The surface the binder covers on the Schlafen AlbA-2 domain-containing protein combines a helical face, rich in acidic side chains, with a neighbouring strand and the loop leading into it. The acidic groups invite positive charge, while nonpolar patches between them offer places to bury greasy side chains. The structures and the binding effects described here are all computed predictions; none has been measured.

Target sequence: MNIFQMEKKMPALIKELIQLNEGKTLEFKRDLSSPKNFLKTLVAFANSAGGRLVFGVEDKTQAIVGIENPLDEEERLCNIISDSIEPRLVPNIEMTTIEEKTLFIVEVF
Starting binder sequence: SLRELFEKIQEILDAVKDDPEVRREAEELVRAAQEAYDRDVAAAGGGEVSPSERERLAFKAGLKLYVRLRRVAARL

Predicted structure:
Amino acid sequence: MNIFQMEKKMPALIKELIQLNEGKTLEFKRDLSSPKNFLKTLVAFANSAGGRLVFGVEDKTQAIVGIENPLDEEERLCNIISDSIEPRLVPNIEMTTIEEKTLFIVEVF
Amino acid sequence: SLRELFEKIQEILDAVKDDPEVRREAEELVRAAQEAYDRDVAAAGGGEVSPSERERLAFKAGLKLYVRLRRVAARL
């Protein structure tokens, strides 16, 4: 029996996220190549009102480029987060597909 | 926190329990996560693994389980 129920946060609509520019609560990353940088972003979200980090989007052009080998990269993302962030942050991590390209949406609220 | 993570996991397991196909998939994921945790503890020293390292390994297995469970449950 679970005596500590948590309601799921409402998932962000992907169409609305793409229309938004980067800002205080939304950041785009092409891929997982720069763990140090996106970890800083996740810690900043955890220390504030929260935010979303979207992988698979080119940050300069906001073009949807997608993630190659998404199941492997999802596992790598989880390993990076679990190995690197204190106090053990529990983000929501979702995988979604737009125009046959896979994106990761990481939410910290 | 590890408690927060396990609460989220349990919430998903409760939500899928009445759909036999999704429940079966979720139970397979739980079994795989337990096996991965057991392997990681054994590799780190077994009974000599500190409580804090055991907690870290539990969180690592739990986070991957949570992400995979959310994907399976989204099909409901």

On the target, the helical part of the site includes E74, E75, C78, N79, I81, S82 and D83. The loop contributes R88, L89, V90 and P91, and the strand N92, I93, E94 and M95. The binder is a 76-residue minibinder that lays its third helix across this site. In the starting model, binder L63 and V67 sit on nonpolar parts of the surface, F59 lies over S82, R88 and V90, and a set of basic residues faces the target's acids. Binder E4, L5 and K8, on the first helix, reach V90. This starting design is the first reference, and each step changes one residue of the current reference.

The first substitution is R71V, on the binder's third helix. R71 forms a salt bridge with target E74. Does R71V confer improved recognition of the target?

Result: No, recognition is predicted to worsen, and by a lot. The model finds no dependable placement for the variant, so V71 has no contacts to read. Valine carries no charge to pair with E74, which probably contributes. The reference stays as it was.

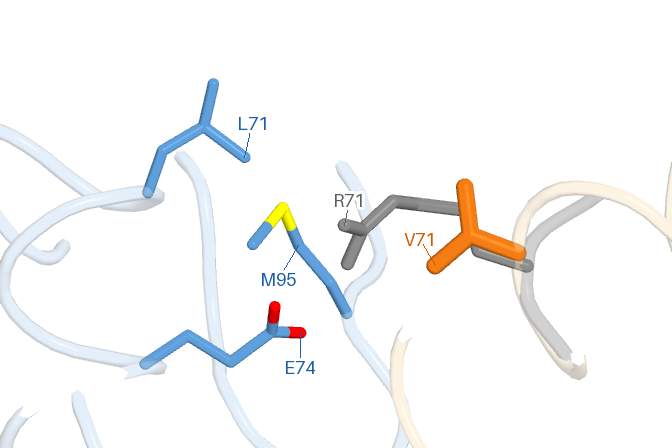
R71V, with the old side chain in gray, the new one in orange and target residues L71, E74 and M95 in blue. Only one of the repeated predictions is pictured each time, with dashes for its possible hydrogen bonds; only those that persist from model to model count as bonds in the text.

Next comes K60R. Binder K60, also on the third helix, lies against target S82. Is binding better after K60R, or not?

Result: Better, yes, in the prediction. R60 now covers N79 as well as S82 and forms a salt bridge with D83. Arginine keeps the positive charge and is larger, which likely helps it engage the acid. The gain comes despite two losses elsewhere, the backbone hydrogen bond between S1 and R88 and the hydrogen bond from Y66 to N92. K60R is carried forward in the new reference.

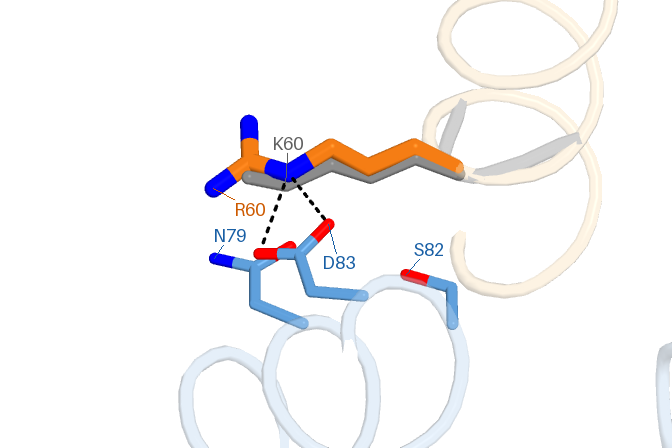
K60R beside target residues N79, S82 and D83, with the old binder laid onto the new pose.

The next substitution, R68E, reverses a charge. Binder R68 makes a salt bridge with target E75. Estimate whether R68E improves, impairs, or maintains binding.

Result: Likely impairs, severely. The model no longer settles on a trustworthy pose. A glutamate here would bring negative charge towards an acidic patch, so repulsion is a reasonable inference. The reference is unchanged.

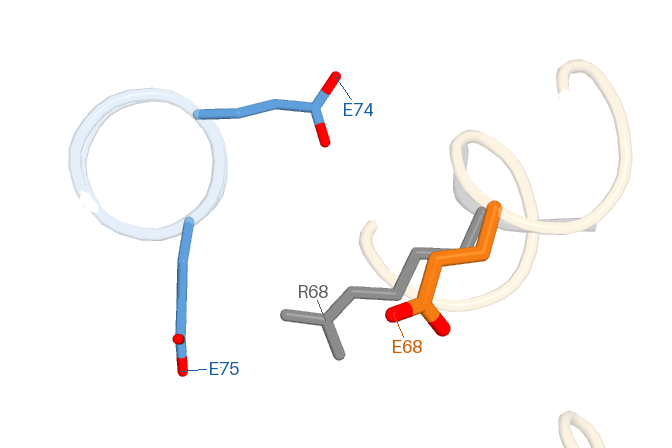
R68E beside target residues E74 and E75.

Now V67A. Binder V67 rests on target E74, C78 and I93, near the middle of the third helix's contact surface. With respect to the target, does the V67A variant bind more tightly than the reference?

Result: No; binding is predicted to be weaker. A67 keeps only I93. Other contacts appear, from E4 to V90, L63 to S82 and Y66 to N92, yet they do not make up the difference. The smaller side chain probably leaves the surface less well filled. V67 stays.

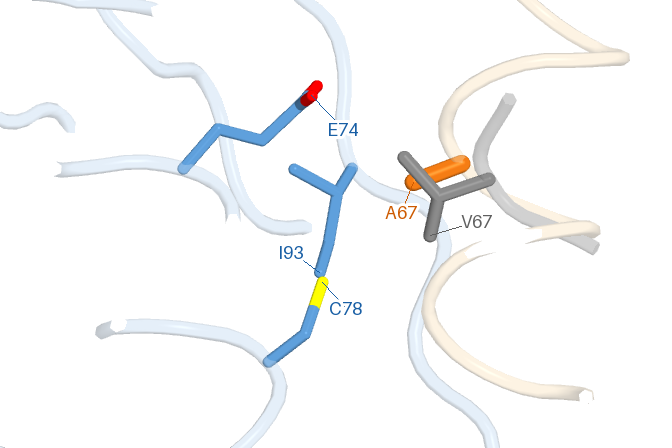
V67A beside target residues E74, C78 and I93.

The next position is F59, whose ring lies against target S82, R88 and V90. The substitution is F59D. Any binding penalty from F59D?

Result: Yes, a heavy penalty is predicted, and no reliable pose emerges. Aspartate could in principle attract R88, but it is small and charged where a broad aromatic side chain had been, and that loss of surface probably matters more. The reference keeps F59.

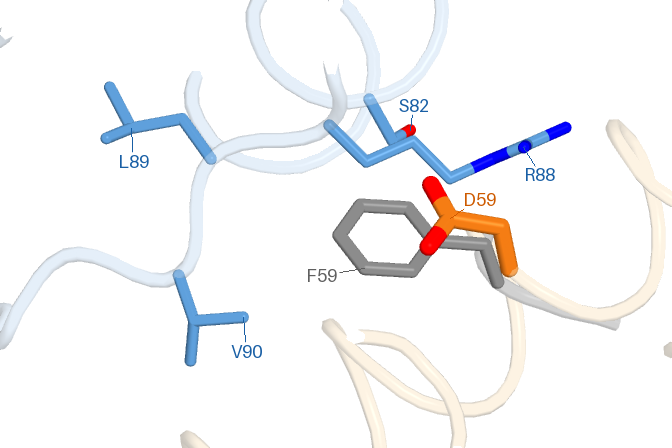
F59D beside target residues S82, R88, L89 and V90, with the variant laid onto the earlier pose.

The same position is tried with a nonpolar replacement, F59L. The residue being replaced still touches S82, R88 and V90. Which direction does binding move with F59L?

Result: Downward, and far, according to the prediction. Again the model gives no pose worth trusting. Leucine is nonpolar like phenylalanine but has no aromatic ring, which suggests that greasiness alone does not satisfy this spot. F59 remains in the reference.

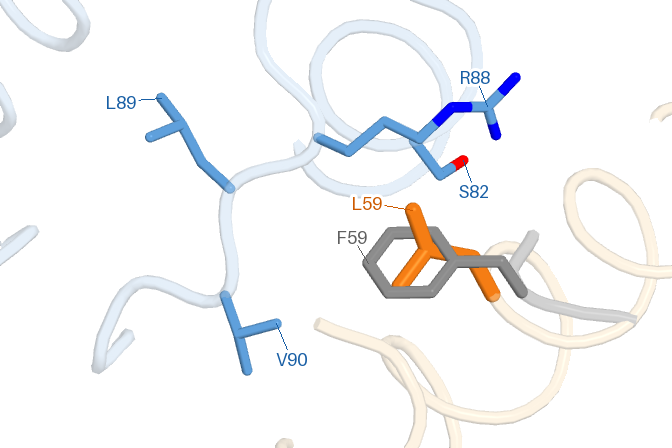
F59L beside target residues S82, R88, L89 and V90.

Step 7 returns to position 67 with V67T. The valine still covers target E74, C78 and I93. Does V67T confer improved recognition of the target?

Result: Yes, recognition is predicted to improve. T67 holds all three of the valine's contacts. Threonine is close to valine in size but more polar, which may suit a spot shared by an acid and nonpolar neighbours. E4 also meets V90 and Y66 regains its hydrogen bond to N92, but the weaker V67A model shows those same two gains, so they cannot explain the result alone. V67T joins K60R in the reference.

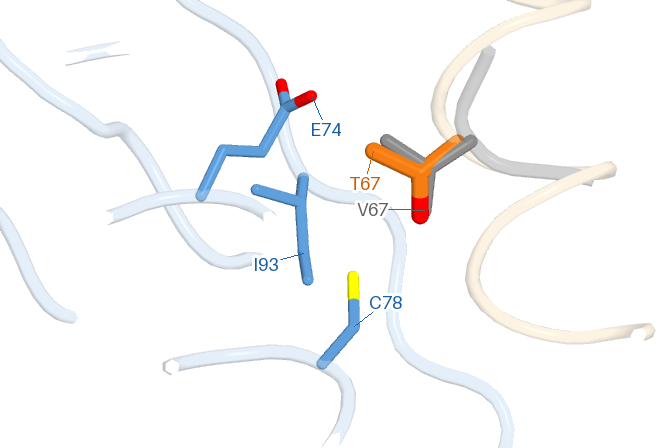
V67T beside target residues E74, C78 and I93.

The next substitution is E55T, at the start of the interface on the third helix. In the current reference, binder E55 makes only glancing contact with target R88. Is binding better after E55T, or not?

Result: Not. It's predicted to be worse. T55 touches R88 just as lightly, so the listed contacts do not account for the drop. One possibility is the loss of a negative charge near the positive R88. E55 is retained.

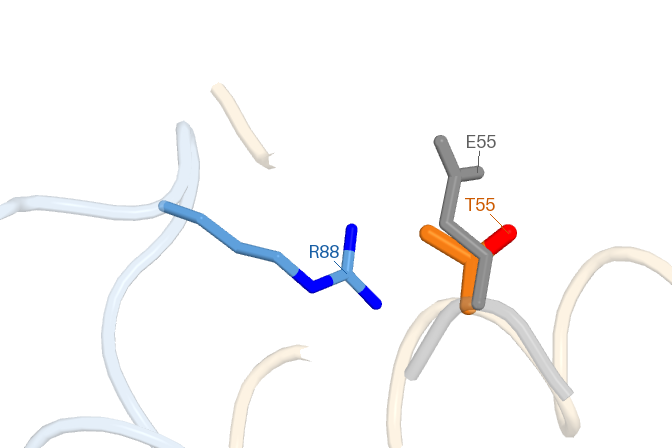
E55T beside target residue R88.

Position 59 comes up again, this time as F59H. Binder F59 still lies against S82, R88 and V90. Estimate whether F59H improves, impairs, or maintains binding.

Result: Likely improves. The H59 side chain hydrogen-bonds to S82 and to the backbone of L89 while still resting on S82 and R88; its contact with V90 is gone. Histidine is both aromatic and polar, a combination that plausibly suits this mixed surface. Elsewhere, S1 regains its backbone hydrogen bond with R88 and L63 reaches P91, while K64 loses N79 and T67 loses C78 as packing partners. The reference now carries K60R, V67T and F59H.

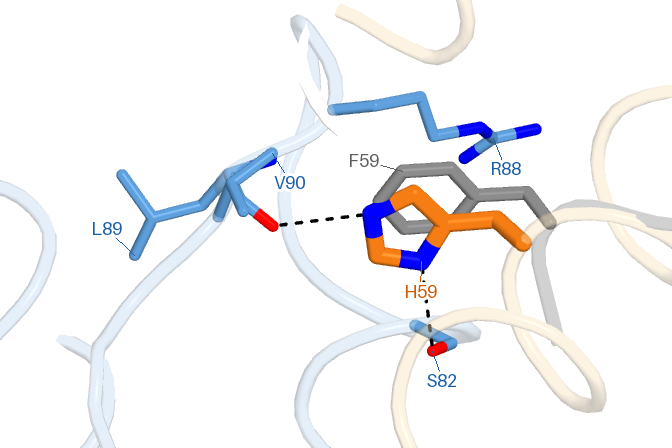
F59H beside target residues S82, R88, L89 and V90.

L63V trims a nonpolar side chain. Binder L63 nestles against target C78, I81 and P91. With respect to the target, does the L63V variant bind more tightly than the reference?

Result: No; binding is predicted to be much weaker, with no convincing pose. Valine is also nonpolar, but it is smaller, so it may fill this nonpolar patch poorly. L63 stays.

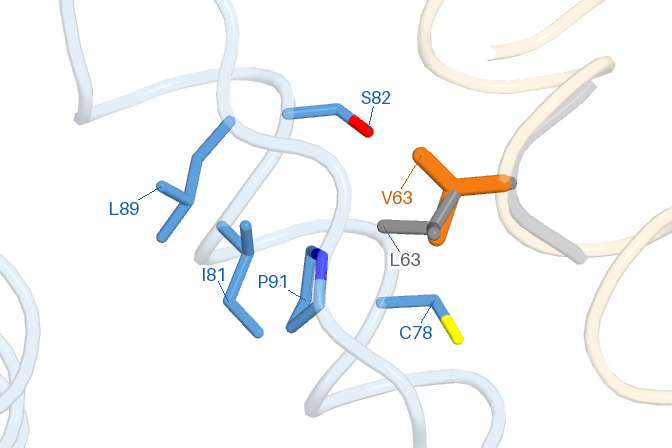
L63V beside target residues C78, I81, S82, L89 and P91, with the variant laid onto the earlier pose.

The next substitution is R56N. Binder R56 lies along target D83 and R88 and forms a salt bridge with D83. Any binding penalty from R56N?

Result: Yes, a large penalty is predicted. N56 only grazes S82, D83 and R88, the binder shifts on the surface, and L63 loses P91. Asparagine is polar but uncharged and shorter, so it cannot replace the salt bridge. The reference keeps R56.

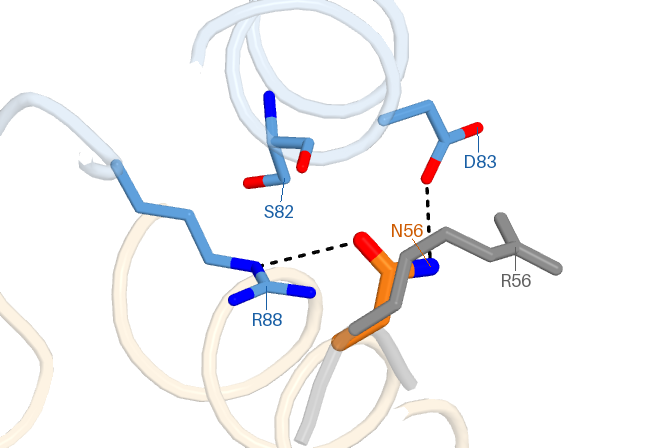
R56N beside target residues S82, D83 and R88.

Now T67Q, at a position already changed once. Binder T67 rests on target E74 and I93. Which direction does binding move with T67Q?

Result: Nowhere; it stays flat in the prediction. Q67's side chain hydrogen-bonds to the backbone of P91 and I93 and still packs against I93, but contact with E74 disappears. L63 also reaches V90, and R70 gains a hydrogen bond to the backbone of I93. The new polar contacts may simply offset what is lost. With no gain, T67 stays in the reference.

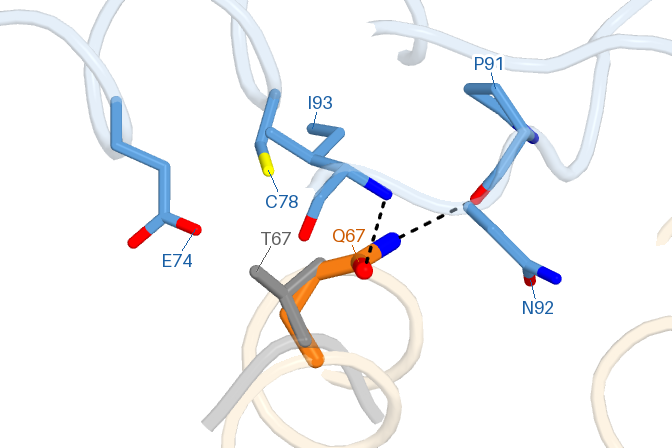
T67Q beside target residues E74, C78, P91, N92 and I93.

Position 63 is revisited with L63K. The leucine still fits against C78, I81 and P91 of the target. Does L63K confer improved recognition of the target?

Result: No, recognition is predicted to worsen greatly, and the pose is not dependable. Lysine is long enough to reach out, but it places a charge against a largely nonpolar patch, a likely mismatch. L63 is kept.

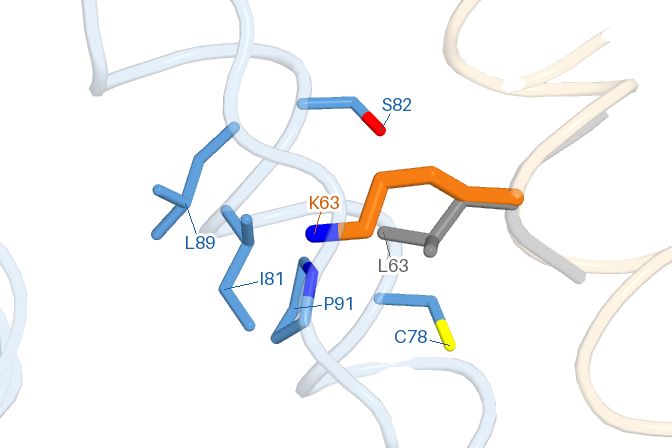
L63K beside target residues C78, I81, S82, L89 and P91, with the variant laid onto the earlier pose.

R60Y tests an aromatic residue in place of the arginine brought in earlier. Binder R60 covers target N79 and S82 and forms a salt bridge with D83. Is binding better after R60Y, or not?

Result: Not. It's predicted to be far worse, and no credible pose is found. Tyrosine is large, but it lacks the positive charge that pairs with D83, which is the simplest explanation. R60 stays.

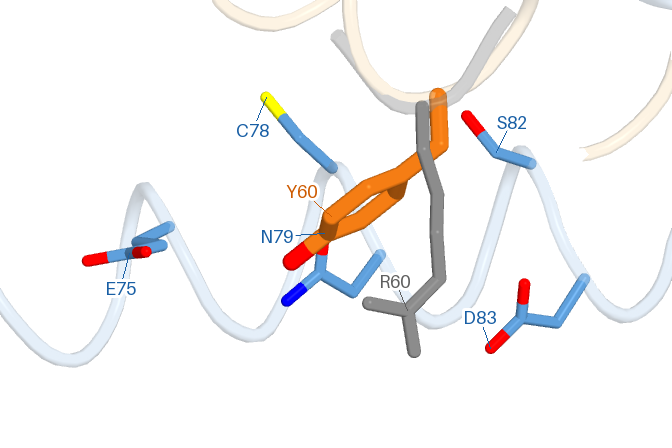
R60Y beside target residues E75, C78, N79, S82 and D83, with the variant laid onto the earlier pose.

At position 63 again, the substitution is L63N. The leucine's partners are unchanged: target C78, I81 and P91. Estimate whether L63N improves, impairs, or maintains binding.

Result: Likely impairs, strongly, with no firm pose. Asparagine is smaller and polar, so it probably gives up nonpolar contact without suitable compensation. The reference is unchanged.

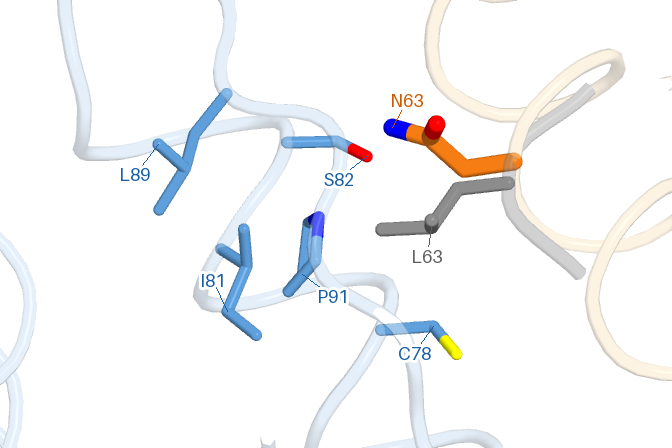
L63N beside target residues C78, I81, S82, L89 and P91, with the variant laid onto the earlier pose.

Next is R70P. Binder R70 lies against target N92 and forms a salt bridge with E94. With respect to the target, does the R70P variant bind more tightly than the reference?

Result: No; binding is predicted to be much weaker. P70 keeps no lasting contact with the target. S1 loses its backbone hydrogen bond with R88, E4 loses V90 and L63 loses P91, though R60 gains a hydrogen bond to N79. Proline removes the charge and also tends to disrupt helices, and this single variant cannot separate the two effects. R70 stays.

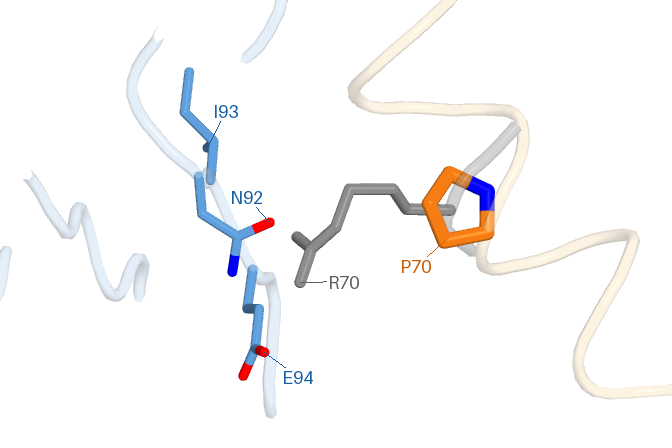
R70P beside target residues N92, I93 and E94.

The next substitution is Y66V. Binder Y66 packs against target V90 and hydrogen-bonds to N92. Any binding penalty from Y66V?

Result: Yes, a severe one is predicted. V66 holds no stable contact, and the whole pose moves. R70 exchanges its salt bridge with E94 for a hydrogen bond to N92. Valine has neither the ring nor the hydroxyl group of tyrosine, so both kinds of contact are probably lost together. Y66 is retained.

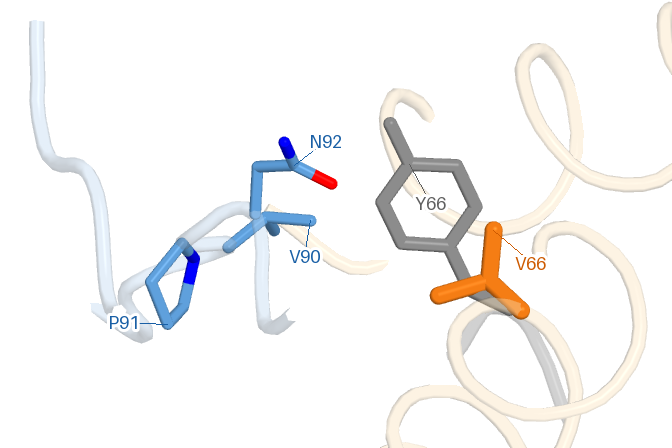
Y66V beside target residues V90, P91 and N92.

L63A shortens the leucine further. Binder L63 still sits against target C78, I81 and P91. Which direction does binding move with L63A?

Result: Downward, by a large predicted margin, and without a dependable pose. Alanine is nonpolar but much smaller, so lost burial is the likely reason. L63 stays.

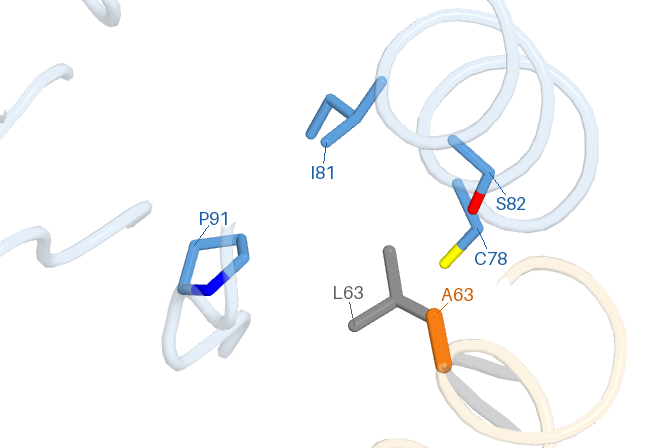
L63A beside target residues C78, I81, S82 and P91, with the variant laid onto the earlier pose.

Finally, R56V. Binder R56 covers target D83 and R88 and holds its salt bridge with D83. Does R56V confer improved recognition of the target?

Result: No, recognition is predicted to worsen sharply, and the model offers no reliable pose. Valine, like asparagine at this position, cannot supply the positive charge for D83. The reference stands.

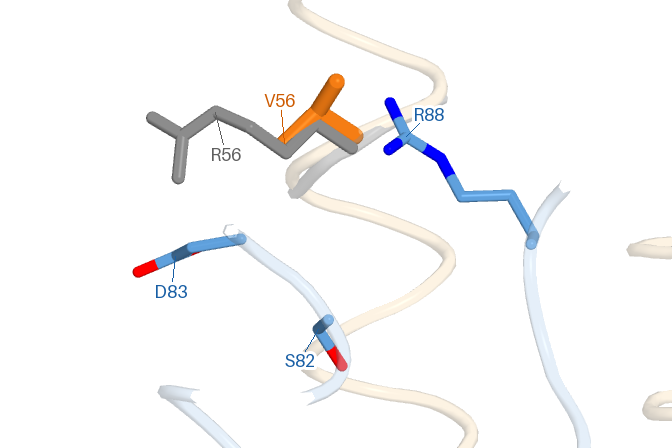
R56V beside target residues S82, D83 and R88, with the variant laid onto the earlier pose.

The best design overall is therefore the reference set at step 9, which carries K60R, V67T and F59H. It is predicted to bind far better than the starting design, and its modelled interface is confident.

Final binder sequence: SLRELFEKIQEILDAVKDDPEVRREAEELVRAAQEAYDRDVAAAGGGEVSPSERERLAHRAGLKLYTRLRRVAARL

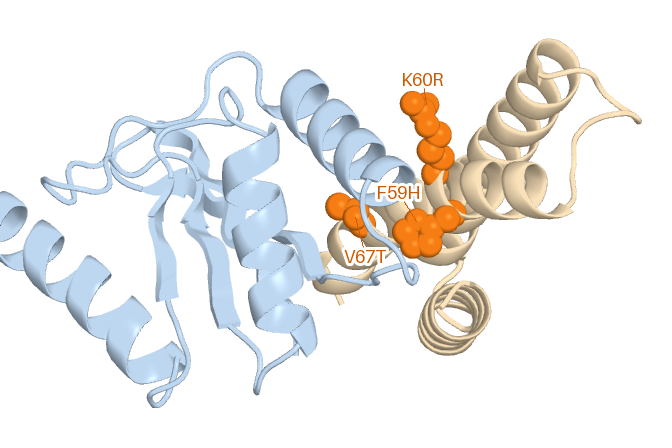
The whole final complex, with the target in pale blue, the binder in pale orange and the side chains that differ from the start as orange spheres.

What does this target want from a binder? The predictions favor a third helix that matches the surface patch by patch. At binder position 63 they favor leucine, set against C78, I81 and P91: valine and alanine, though nonpolar, fare as badly as lysine and asparagine, so both size and greasiness seem to count.

Around that leucine, the predictions favor positive charge facing the target's acids. Arginine at 56 and 60 pairs with D83, at 70 with E94 and at 71 with E74. At 60, lysine is workable but arginine is better, and tyrosine does poorly. Position 68 belongs here with more doubt: reversing its charge is very harmful in the prediction, yet the final model lists no contact for R68. The evidence at 70 is also mixed, since proline may harm the helix itself.

Position 59 favors a side chain that is both aromatic and polar. Histidine beats phenylalanine, while leucine and aspartate fail. Position 66 favors tyrosine over valine, the only alternative tried. Position 67 is more tolerant: threonine edges past valine, glutamine matches threonine, and alanine falls short, perhaps because it is too small. At 55, glutamate is preferred to threonine, for reasons the contacts leave unclear.

What the predictions advise against is shrinking or polarizing the leucine at 63, removing positive charge opposite the acids, and counting contacts as if they were all equal. V67A gains several and still loses ground.